Q: An aromatic tryptophan sits on a strand at this site, close to a helical patch. The target is a virulence factor domain-containing protein: MATYRIIAWRGIPASVEVRDERETVTRELSERFQMLIDSAAMQLGLHEAEAYIEQWSRSEAQERPGPAPQVADAVVAELEERFPEFIGLAFRHS

The starting binder is a nanobody, numbered sequentially along its chain: EVQLVESGGGVVQPGGSLRLSCAASGFTIKYKFMYWYRQAAGIERELIAAIYGSGVTKYVDSVKGRFTISRDNSENTMYLQMNSLRAEDTGLYYCARLQSIALVLDRPSEDDLSWGQGTLVTVSS

The two are predicted to dock like this:
Amino acid sequence: MATYRIIAWRGIPASVEVRDERETVTRELSERFQMLIDSAAMQLGLHEAEAYIEQWSRSEAQERPGPAPQVADAVVAELEERFPEFIGLAFRHS
Amino acid sequence: EVQLVESGGGVVQPGGSLRLSCAASGFTIKYKFMYWYRQAAGIERELIAAIYGSGVTKYVDSVKGRFTISRDNSENTMYLQMNSLRAEDTGLYYCARLQSIALVLDRPSEDDLSWGQGTLVTVSS
């Protein structure tokens, strides 16, 4: 049994942190997510240091069966498949 | 293997300028959270400048307006341009990167960073 949290900028995922009894594993999503974050920050005027940092968040913990590395890979794969959804959300002001 | 190699330190008079380089290997610096720290004799290392994943920069007040952090993604190298140097700027300068973006929400400790070896800057008359 592992617990995971999604690290996101204004809801756009950037990485997944997964913990089990033995270890904590962190996986970064592909660079297209960081490209999207950068674009959204610039277009929404959130590119000053304090404003940019304030948009980062860690999700609530969720549980998932399996060891942390396998859970991390699975959660990342699911988020990668949802990339078009994150494009649709990225530029909303509110 | 992640490696950071600083260069460009030296001896300079007050009011002078230096440009530090941090050559990265084992990872691509684009979109990474990277930092410059400095350490004066007998003091803990202190953060002086950061460049975040989006290219957003932050500086501590003591260097704001005098130091500029930047990076050249094609050369995989981060820079610190230091102008109007003062005696108080003397110290060992380190570049560092955040090991994982998840750590952005936990104020980074030294254990959360990958470090270079440091380059010495001496500002003296």
């Amino acid at each position: 049994m592992a617990t995971y949290r999604i690290i996101a900028w204004r809801g756009i995922p950037a990485s997944v942190e997964v913990r089990d009894e033995r270890e904590t594993v962190t996986r970064e999503l592909s660079e297209r997510f960081q490209m999207l974050i950068d674009s959204a920050a610039m277009q929404l005027g959130l590119h000053e240091a304090e404003a940019y940092i304030e948009q980062w968040s860690r999700s609530e913990a969720q549980e998932r069966p399996g060891p942390a590395p396998q859970v991390a890979d699975a959660v990342v794969a699911e988020l990668e498949e949802r990339f078009p959804e994150f494009i649709g959300l990225a530029f909303r002001h509110s | 293997e992640v490696q950071l190699v600083e260069s460009g330190g030296g001896v300079v008079q007050p009011g002078g300028s230096l440009r530090l380089s941090c050559a990265a290997s084992g990872f691509t610096i684009k979109y990474k959270f990277m930092y410059w720290y400095r350490q004066a004799a007998g003091i803990e290392r202190e953060l002086i400048a950061a460049i975040y994943g989006s290219g957003v920069t932050k500086y501590v007040d003591s260097v704001k307006g005098r130091f500029t952090i930047s990076r050249d993604n094609s050369e995989n190298t981060m820079y610190l341009q230091m102008n109007s140097l003062r005696a108080e700027d003397t110290g060992l300068y380190y570049c560092a990167r955040l090991q994982s973006i998840a750590l952005v929400l936990d104020r980074p400790s030294e254990d959360d960073l990958s470090w270079g070896q440091g380059t010495l800057v001496t500002v003296s008359s």

What kind of evidence do we have?

A: The complexes are computer models, and every effect on binding is predicted from them rather than measured.

Q: In CDR3, binder I101 rests against that tryptophan, target W56. Which way does I101L shift affinity?

A: Sharply downward, by prediction. No reliable binding pose emerges. Leucine is just as hydrophobic but branches farther from the backbone, so shape probably matters here.

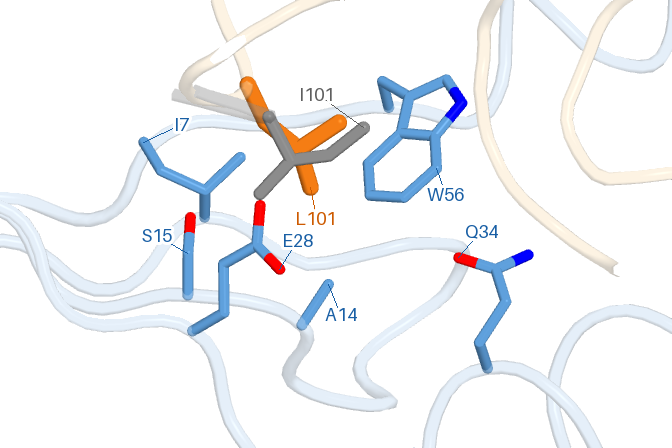
I101L is shown with the old side chain gray, the new one orange, and target residues including I7, E28 and W56 blue. In every panel, a dashed line is a polar contact in that particular model; the text follows the consensus of the predictions, so the two can differ.

Q: In CDR2, binder Y52 touches target A49, Y52 and I53. Briefly, what does Y52R do to binding?

A: It likely impairs it greatly. The nanobody has no convincing placement, perhaps because a flexible, charged side chain suits this nonpolar patch poorly.

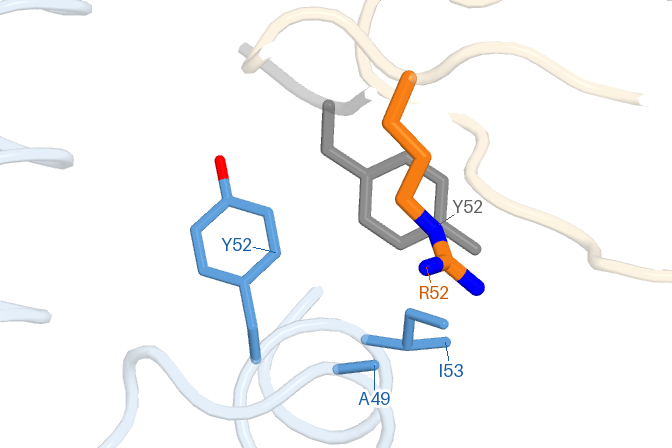
Binder Y52R is shown beside target A49, Y52 and I53.

Q: Binder Y31 lies on target E31, Q34, M35 and D38, and binder F33 on target W56. Binder S100 grazes target T26, while binder D106 pairs with target R58. Is the effect of Y31K, F33L, S100H and D106Q positive, negative or null?

A: Strongly negative in the prediction, with no dependable pose. Losing aromatic packing and a salt bridge could both contribute.

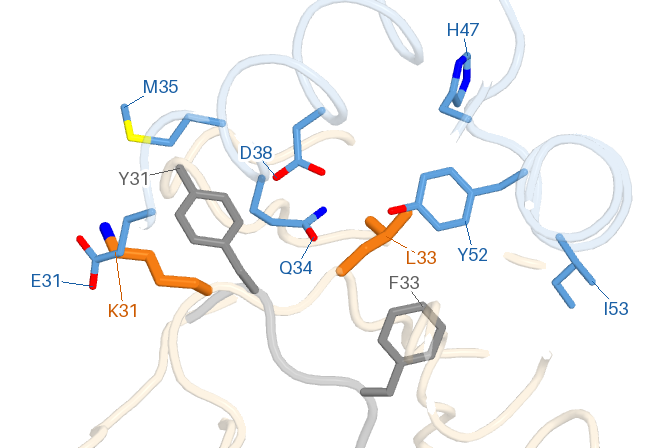
Y31K and F33L appear with target Q34, M35, D38 and Y52.

Q: Where does F33E alone send affinity, given that the old ring meets target W56?

A: Far downward, as modelled. No clear pose remains, and a carboxylate is probably a poor partner for the tryptophan's face.

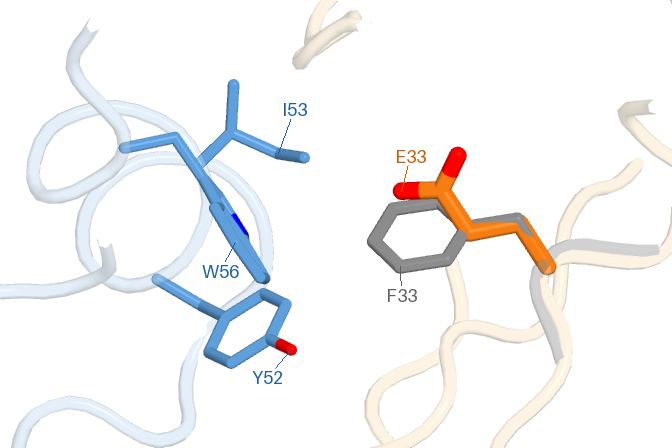
F33E is laid onto the parent's pose near target Y52, I53 and W56.

Q: Binder V56 meets target H47, A49 and Y52, and binder K58 meets target A49. Binder I101 and L105 share target W56, with the leucine also reaching target I7, S57 and R58. What do V56S, K58W, I101H and L105E do to binding?

A: They are predicted to impair it severely, leaving placement uncertain. Making hydrophobic contacts polar is a plausible cause.

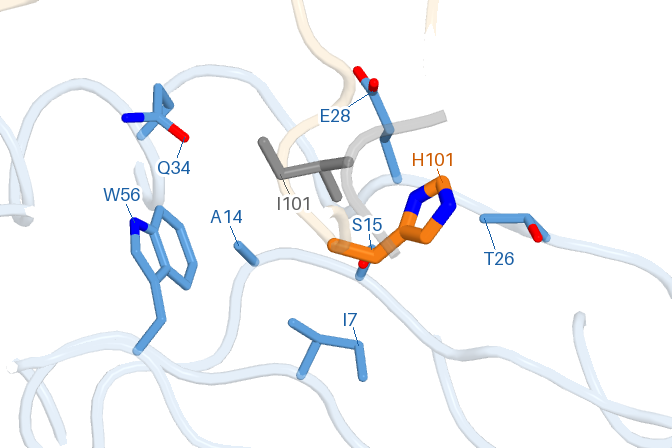
I101H appears with target I7, E28 and W56.

Q: Binder T57 and S100 skim target A49 and T26, respectively. What is the effect of T57N and S100R, with Y52P at the helical patch and I101V at target W56?

A: Very negative, computationally, with no credible pose. Proline removes an aromatic ring and may distort CDR2, though its share is unknown.

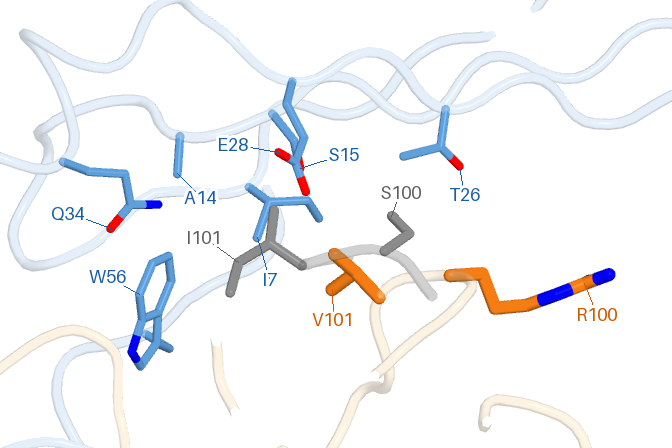
I101V and S100R are overlaid on the parent's pose near target T26, E28 and W56.

Q: Binder A102 touches target I7 and hydrogen-bonds through its backbone to target R58. Binder V104 touches target W56. Which way do A102Y and V104W move affinity, alongside Y31S at the helix and L105Q at the strands?

A: Affinity likely drops steeply. No pose is trustworthy, possibly because CDR3 becomes crowded while packing is lost elsewhere.

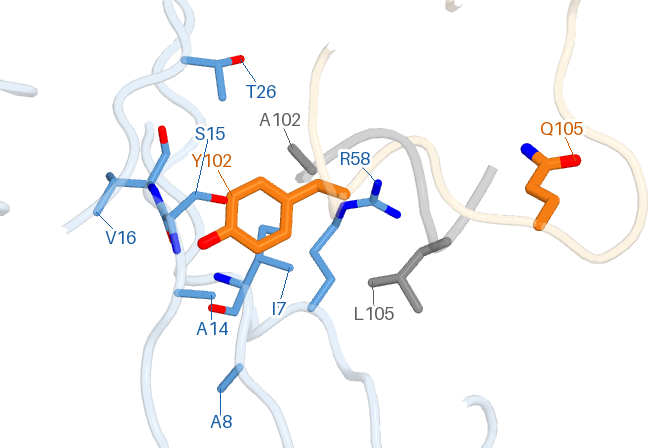
A102Y and L105Q are laid onto the parent's pose near target I7 and R58.

Q: Binder K32 brushes target E28. How does binding fare with K32N, plus Y52W at the helical patch and I101V and V104Y at target W56?

A: It is expected to suffer badly, with no settled placement. The larger rings may not fit, but no single edit can be blamed.

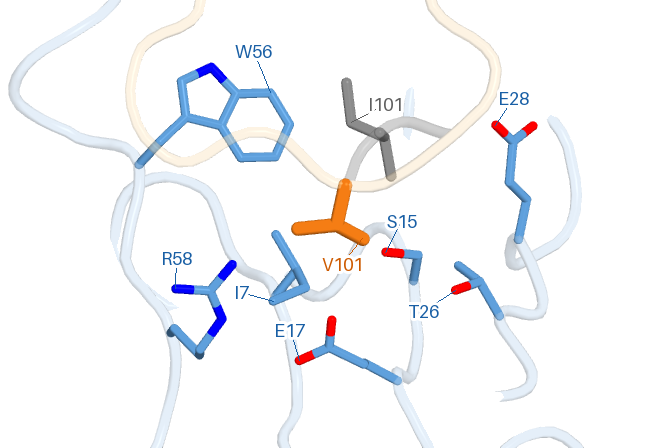
I101V is overlaid on the parent's pose near target I7, E28 and W56.

Q: Binder S54 leans on target Y52. Is S54A positive, negative or null?

A: Positive in the prediction, and this variant becomes the parent. Binder A54 lies against target D38 and hydrogen-bonds to it through the backbone. Binder K32 gains a salt bridge to target E28, although CDR3 gives up some packing against target I7 and W56. Dropping the hydroxyl may let CDR2 settle against the helix.

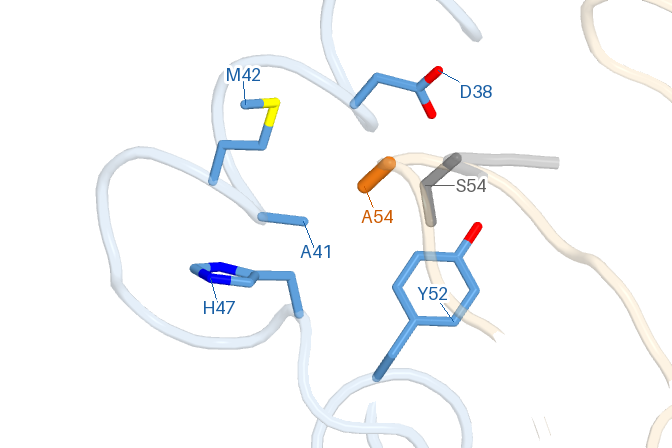
S54A appears with target D38, M42 and Y52.

Q: In this parent, binder Y31 still covers the helix, and binder G53 skims target D38 and Y52. Binder L105 meets target W56, and binder D106 grazes target I53. Where do Y31L, G53I, L105V and D106F take affinity?

A: Far downward, by prediction, without a reliable pose. Losing the tyrosine or crowding the glycine's space could be responsible.

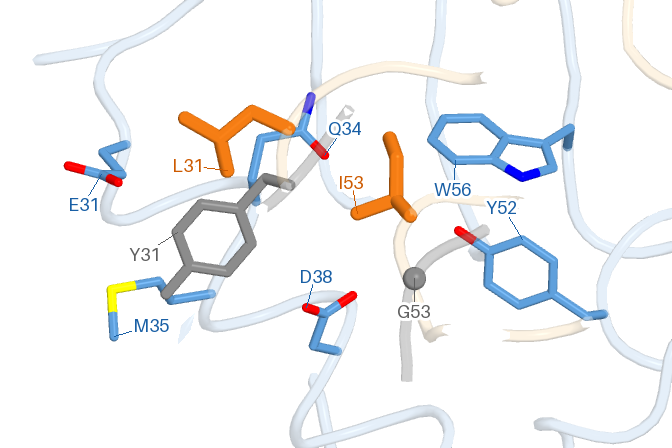
Y31L and G53I appear with target Q34, M35, D38 and Y52.

Q: Binder Y52 touches target Y52 and I53, and binder S100 skims target T26 and E28. The backbones of binder A54 and A102 bond to target D38 and R58, respectively. What do Y52I, A54F, S100H and A102Y do to binding?

A: They impair it greatly in the model. Binder F54 reaches target D38, M42 and H47, but those backbone bonds disappear, as does the salt bridge to target E28. Added bulk seems a poor trade for these polar contacts.

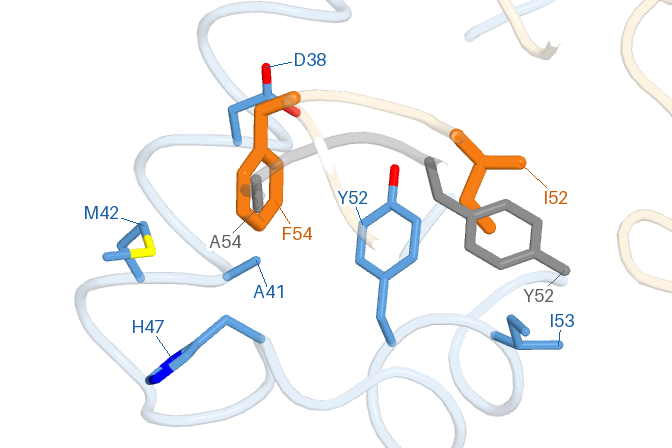
Binder A54F and Y52I appear with target D38, M42, H47 and I53.

Q: Binder G53 sits only lightly against target D38 and Y52. What is the sign of G53P's effect?

A: Negative, as computed. Proline meets target Q34 and binder F33 gains target Y52, but binder K58 leaves target A49. The turn may need glycine's flexibility.

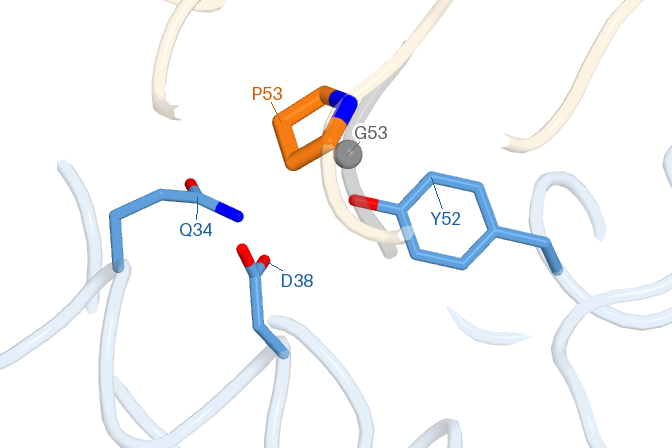
G53P appears with target Q34, D38 and Y52.

Q: Binder K32 pairs with target E28, binder F33 touches target W56, and binder I101 touches target I7 and W56. Which way does affinity go with K32S, F33Y and I101E, plus G53D beside target D38?

A: It likely falls a long way, and no pose is convincing. The new carboxylates may be unwelcome beside an acidic residue and within nonpolar packing.

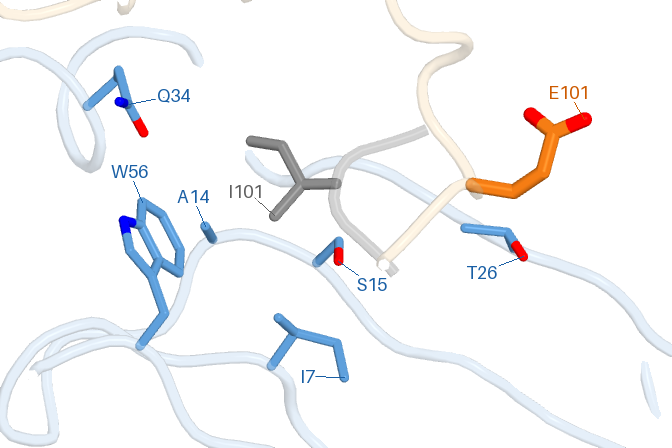
I101E is laid onto the parent's pose near target I7, A14 and W56.

Q: Binder I101 contacts target I7 and W56, whereas binder V104, R107 and D112 have no lasting target contact. How does binding respond to I101V, V104I, R107G and D112S?

A: It is predicted to improve, and all these edits join S54A in the parent. Binder V101 nestles against target A14, E28 and W56, with a backbone hydrogen bond to that glutamate. Binder I104 reaches target W56, binder L105 adds target S57 and R58, and binder D106 regains its salt bridge to target R58. Binder K32 loses its bridge, while G107 and S112 remain out of contact. CDR3 seems better seated, but the credit belongs to the set.

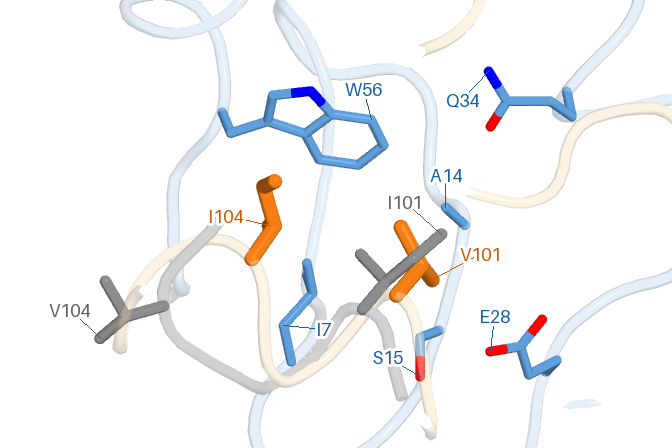
I101V and V104I appear with target A14, E28 and W56.

Q: Binder S100 now hydrogen-bonds to target E28. Is S100N positive, negative or null?

A: About null, by prediction, so the parent stays. Asparagine lies against target T26 instead, binder K32 pairs with target E28 again, and binder L105 reaches target I7. These gains may offset the lost bond.

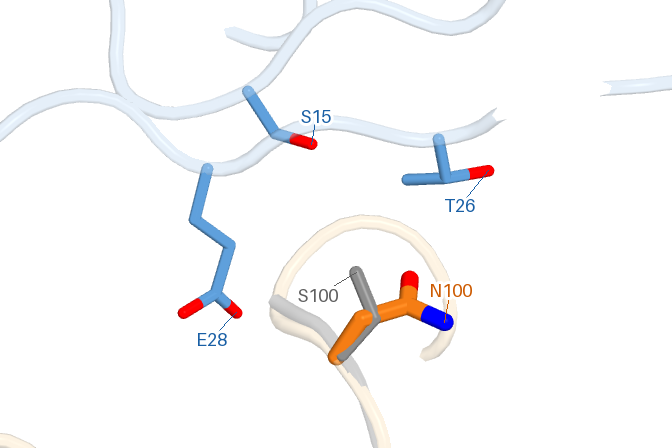
S100N appears with target S15, T26 and E28.

Q: Binder Y31 covers the helix around target D38, which binder G53 grazes and binder A54 bonds to. Binder G107 has no steady partner. Where do Y31F, G53N, A54P and G107R shift affinity?

A: Downward, as modelled. Binder F31 keeps the helix contacts and binder N53 hydrogen-bonds to target D38, but the backbone bond from position 54 is gone. Proline lacks an amide hydrogen to donate, which may explain the drop.

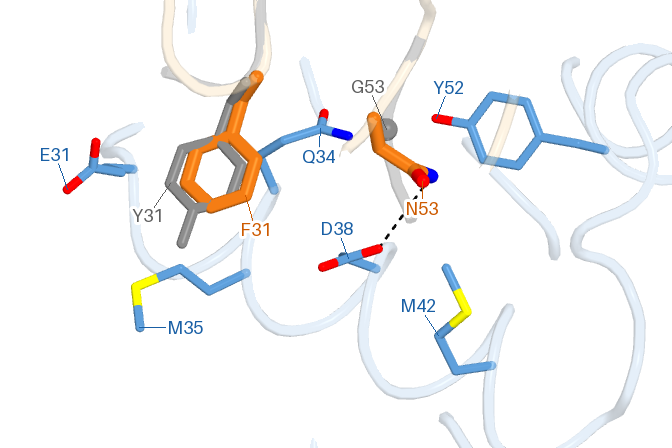
Y31F and G53N appear with target E31, Q34, M35 and D38.

Q: Binder I104 rests on target W56. Briefly, I104Y and binding?

A: It likely impairs it. Tyrosine meets target I53 instead. Despite new packing elsewhere, binder V101 loses target A14 and its backbone bond to target E28, suggesting that the ring displaces the loop.

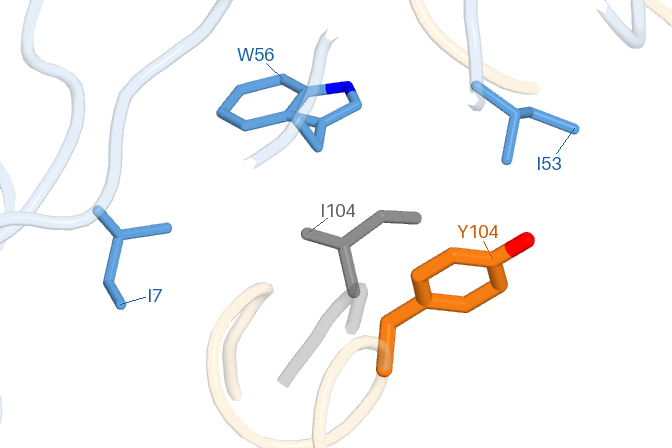
I104Y appears with target I7, I53 and W56.

Q: Binder V56 touches target H47, A49 and Y52, with binder T57 skimming that alanine. Binder A102 meets target I7, and binder L105 spans target W56, S57 and R58. What is the effect of V56Q, T57I, A102L and L105F?

A: Strongly negative in the prediction. Contacts spread to target L46, E48, E17 and T26, yet binder A54 loses its bond to target D38, and binder K58 and V101 lose packing. Larger side chains may prop the loops out of position.

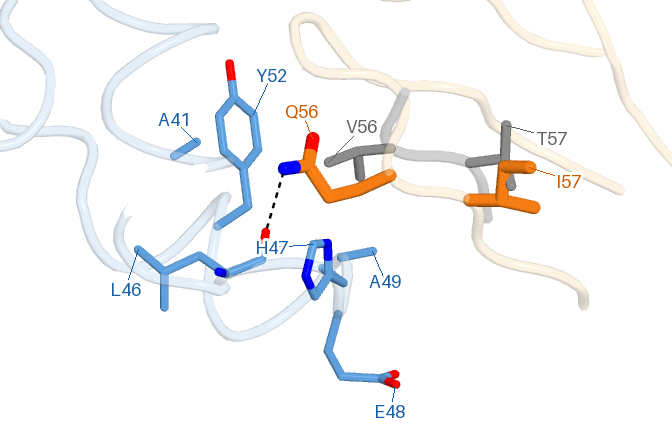
V56Q and T57I appear with target L46, H47, E48 and A49.

Q: Binder Y52 lies against target Y52 and I53. Which direction does Y52F push affinity?

A: Neither; predicted affinity is about the same, and the parent stays. Phenylalanine keeps those partners, although binder K58 leaves target A49. The hydroxyl appears dispensable.

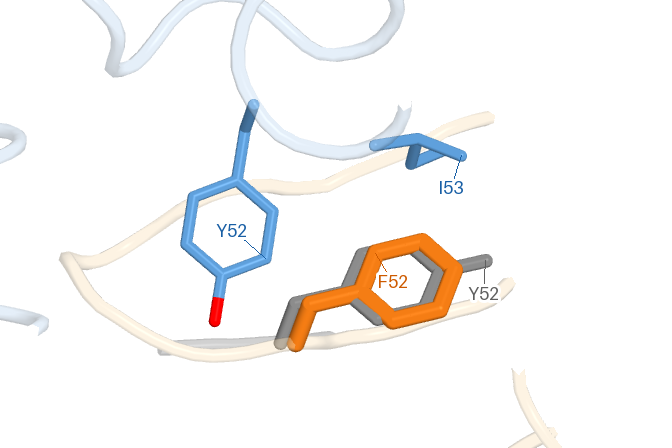
Binder Y52F appears with target Y52 and I53.

Q: Which design comes out best overall?

A: The one carrying S54A, I101V, V104I, R107G and D112S. It is predicted to bind far better than the start, with moderate confidence in its interface: EVQLVESGGGVVQPGGSLRLSCAASGFTIKYKFMYWYRQAAGIERELIAAIYGAGVTKYVDSVKGRFTISRDNSENTMYLQMNSLRAEDTGLYYCARLQSVALILDGPSEDSLSWGQGTLVTVSS

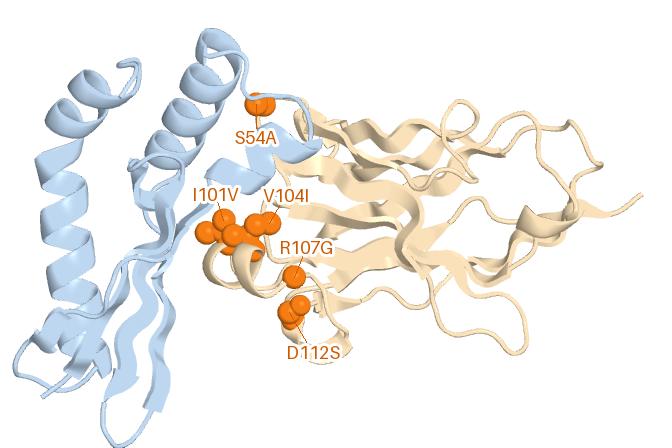
The final complex shows the target in pale blue and the binder in pale orange, with side chains that differ from the start as orange spheres.

Q: What does this target want from a binder?

A: Along the helices, the predictions favor aromatic rings at binder 31 and 52, with tyrosine or phenylalanine serving at 52. They also favor a compact CDR2, with G53, V56 and an A54 whose backbone bonds to target D38.

Around target W56, they favor the binder's aromatic F33 and aliphatic V101, I104 and L105, with a small A102 against target I7. Polar contacts flank this cluster: binder S100 and the V101 backbone bond to target E28, and binder D106 pairs with target R58.

Single edits argue against glutamate at binder 33, arginine at 52, proline at 53, leucine at 101 and tyrosine at 104. Combined edits suggest, less firmly, avoiding bulk that adds contacts at the expense of backbone hydrogen bonds.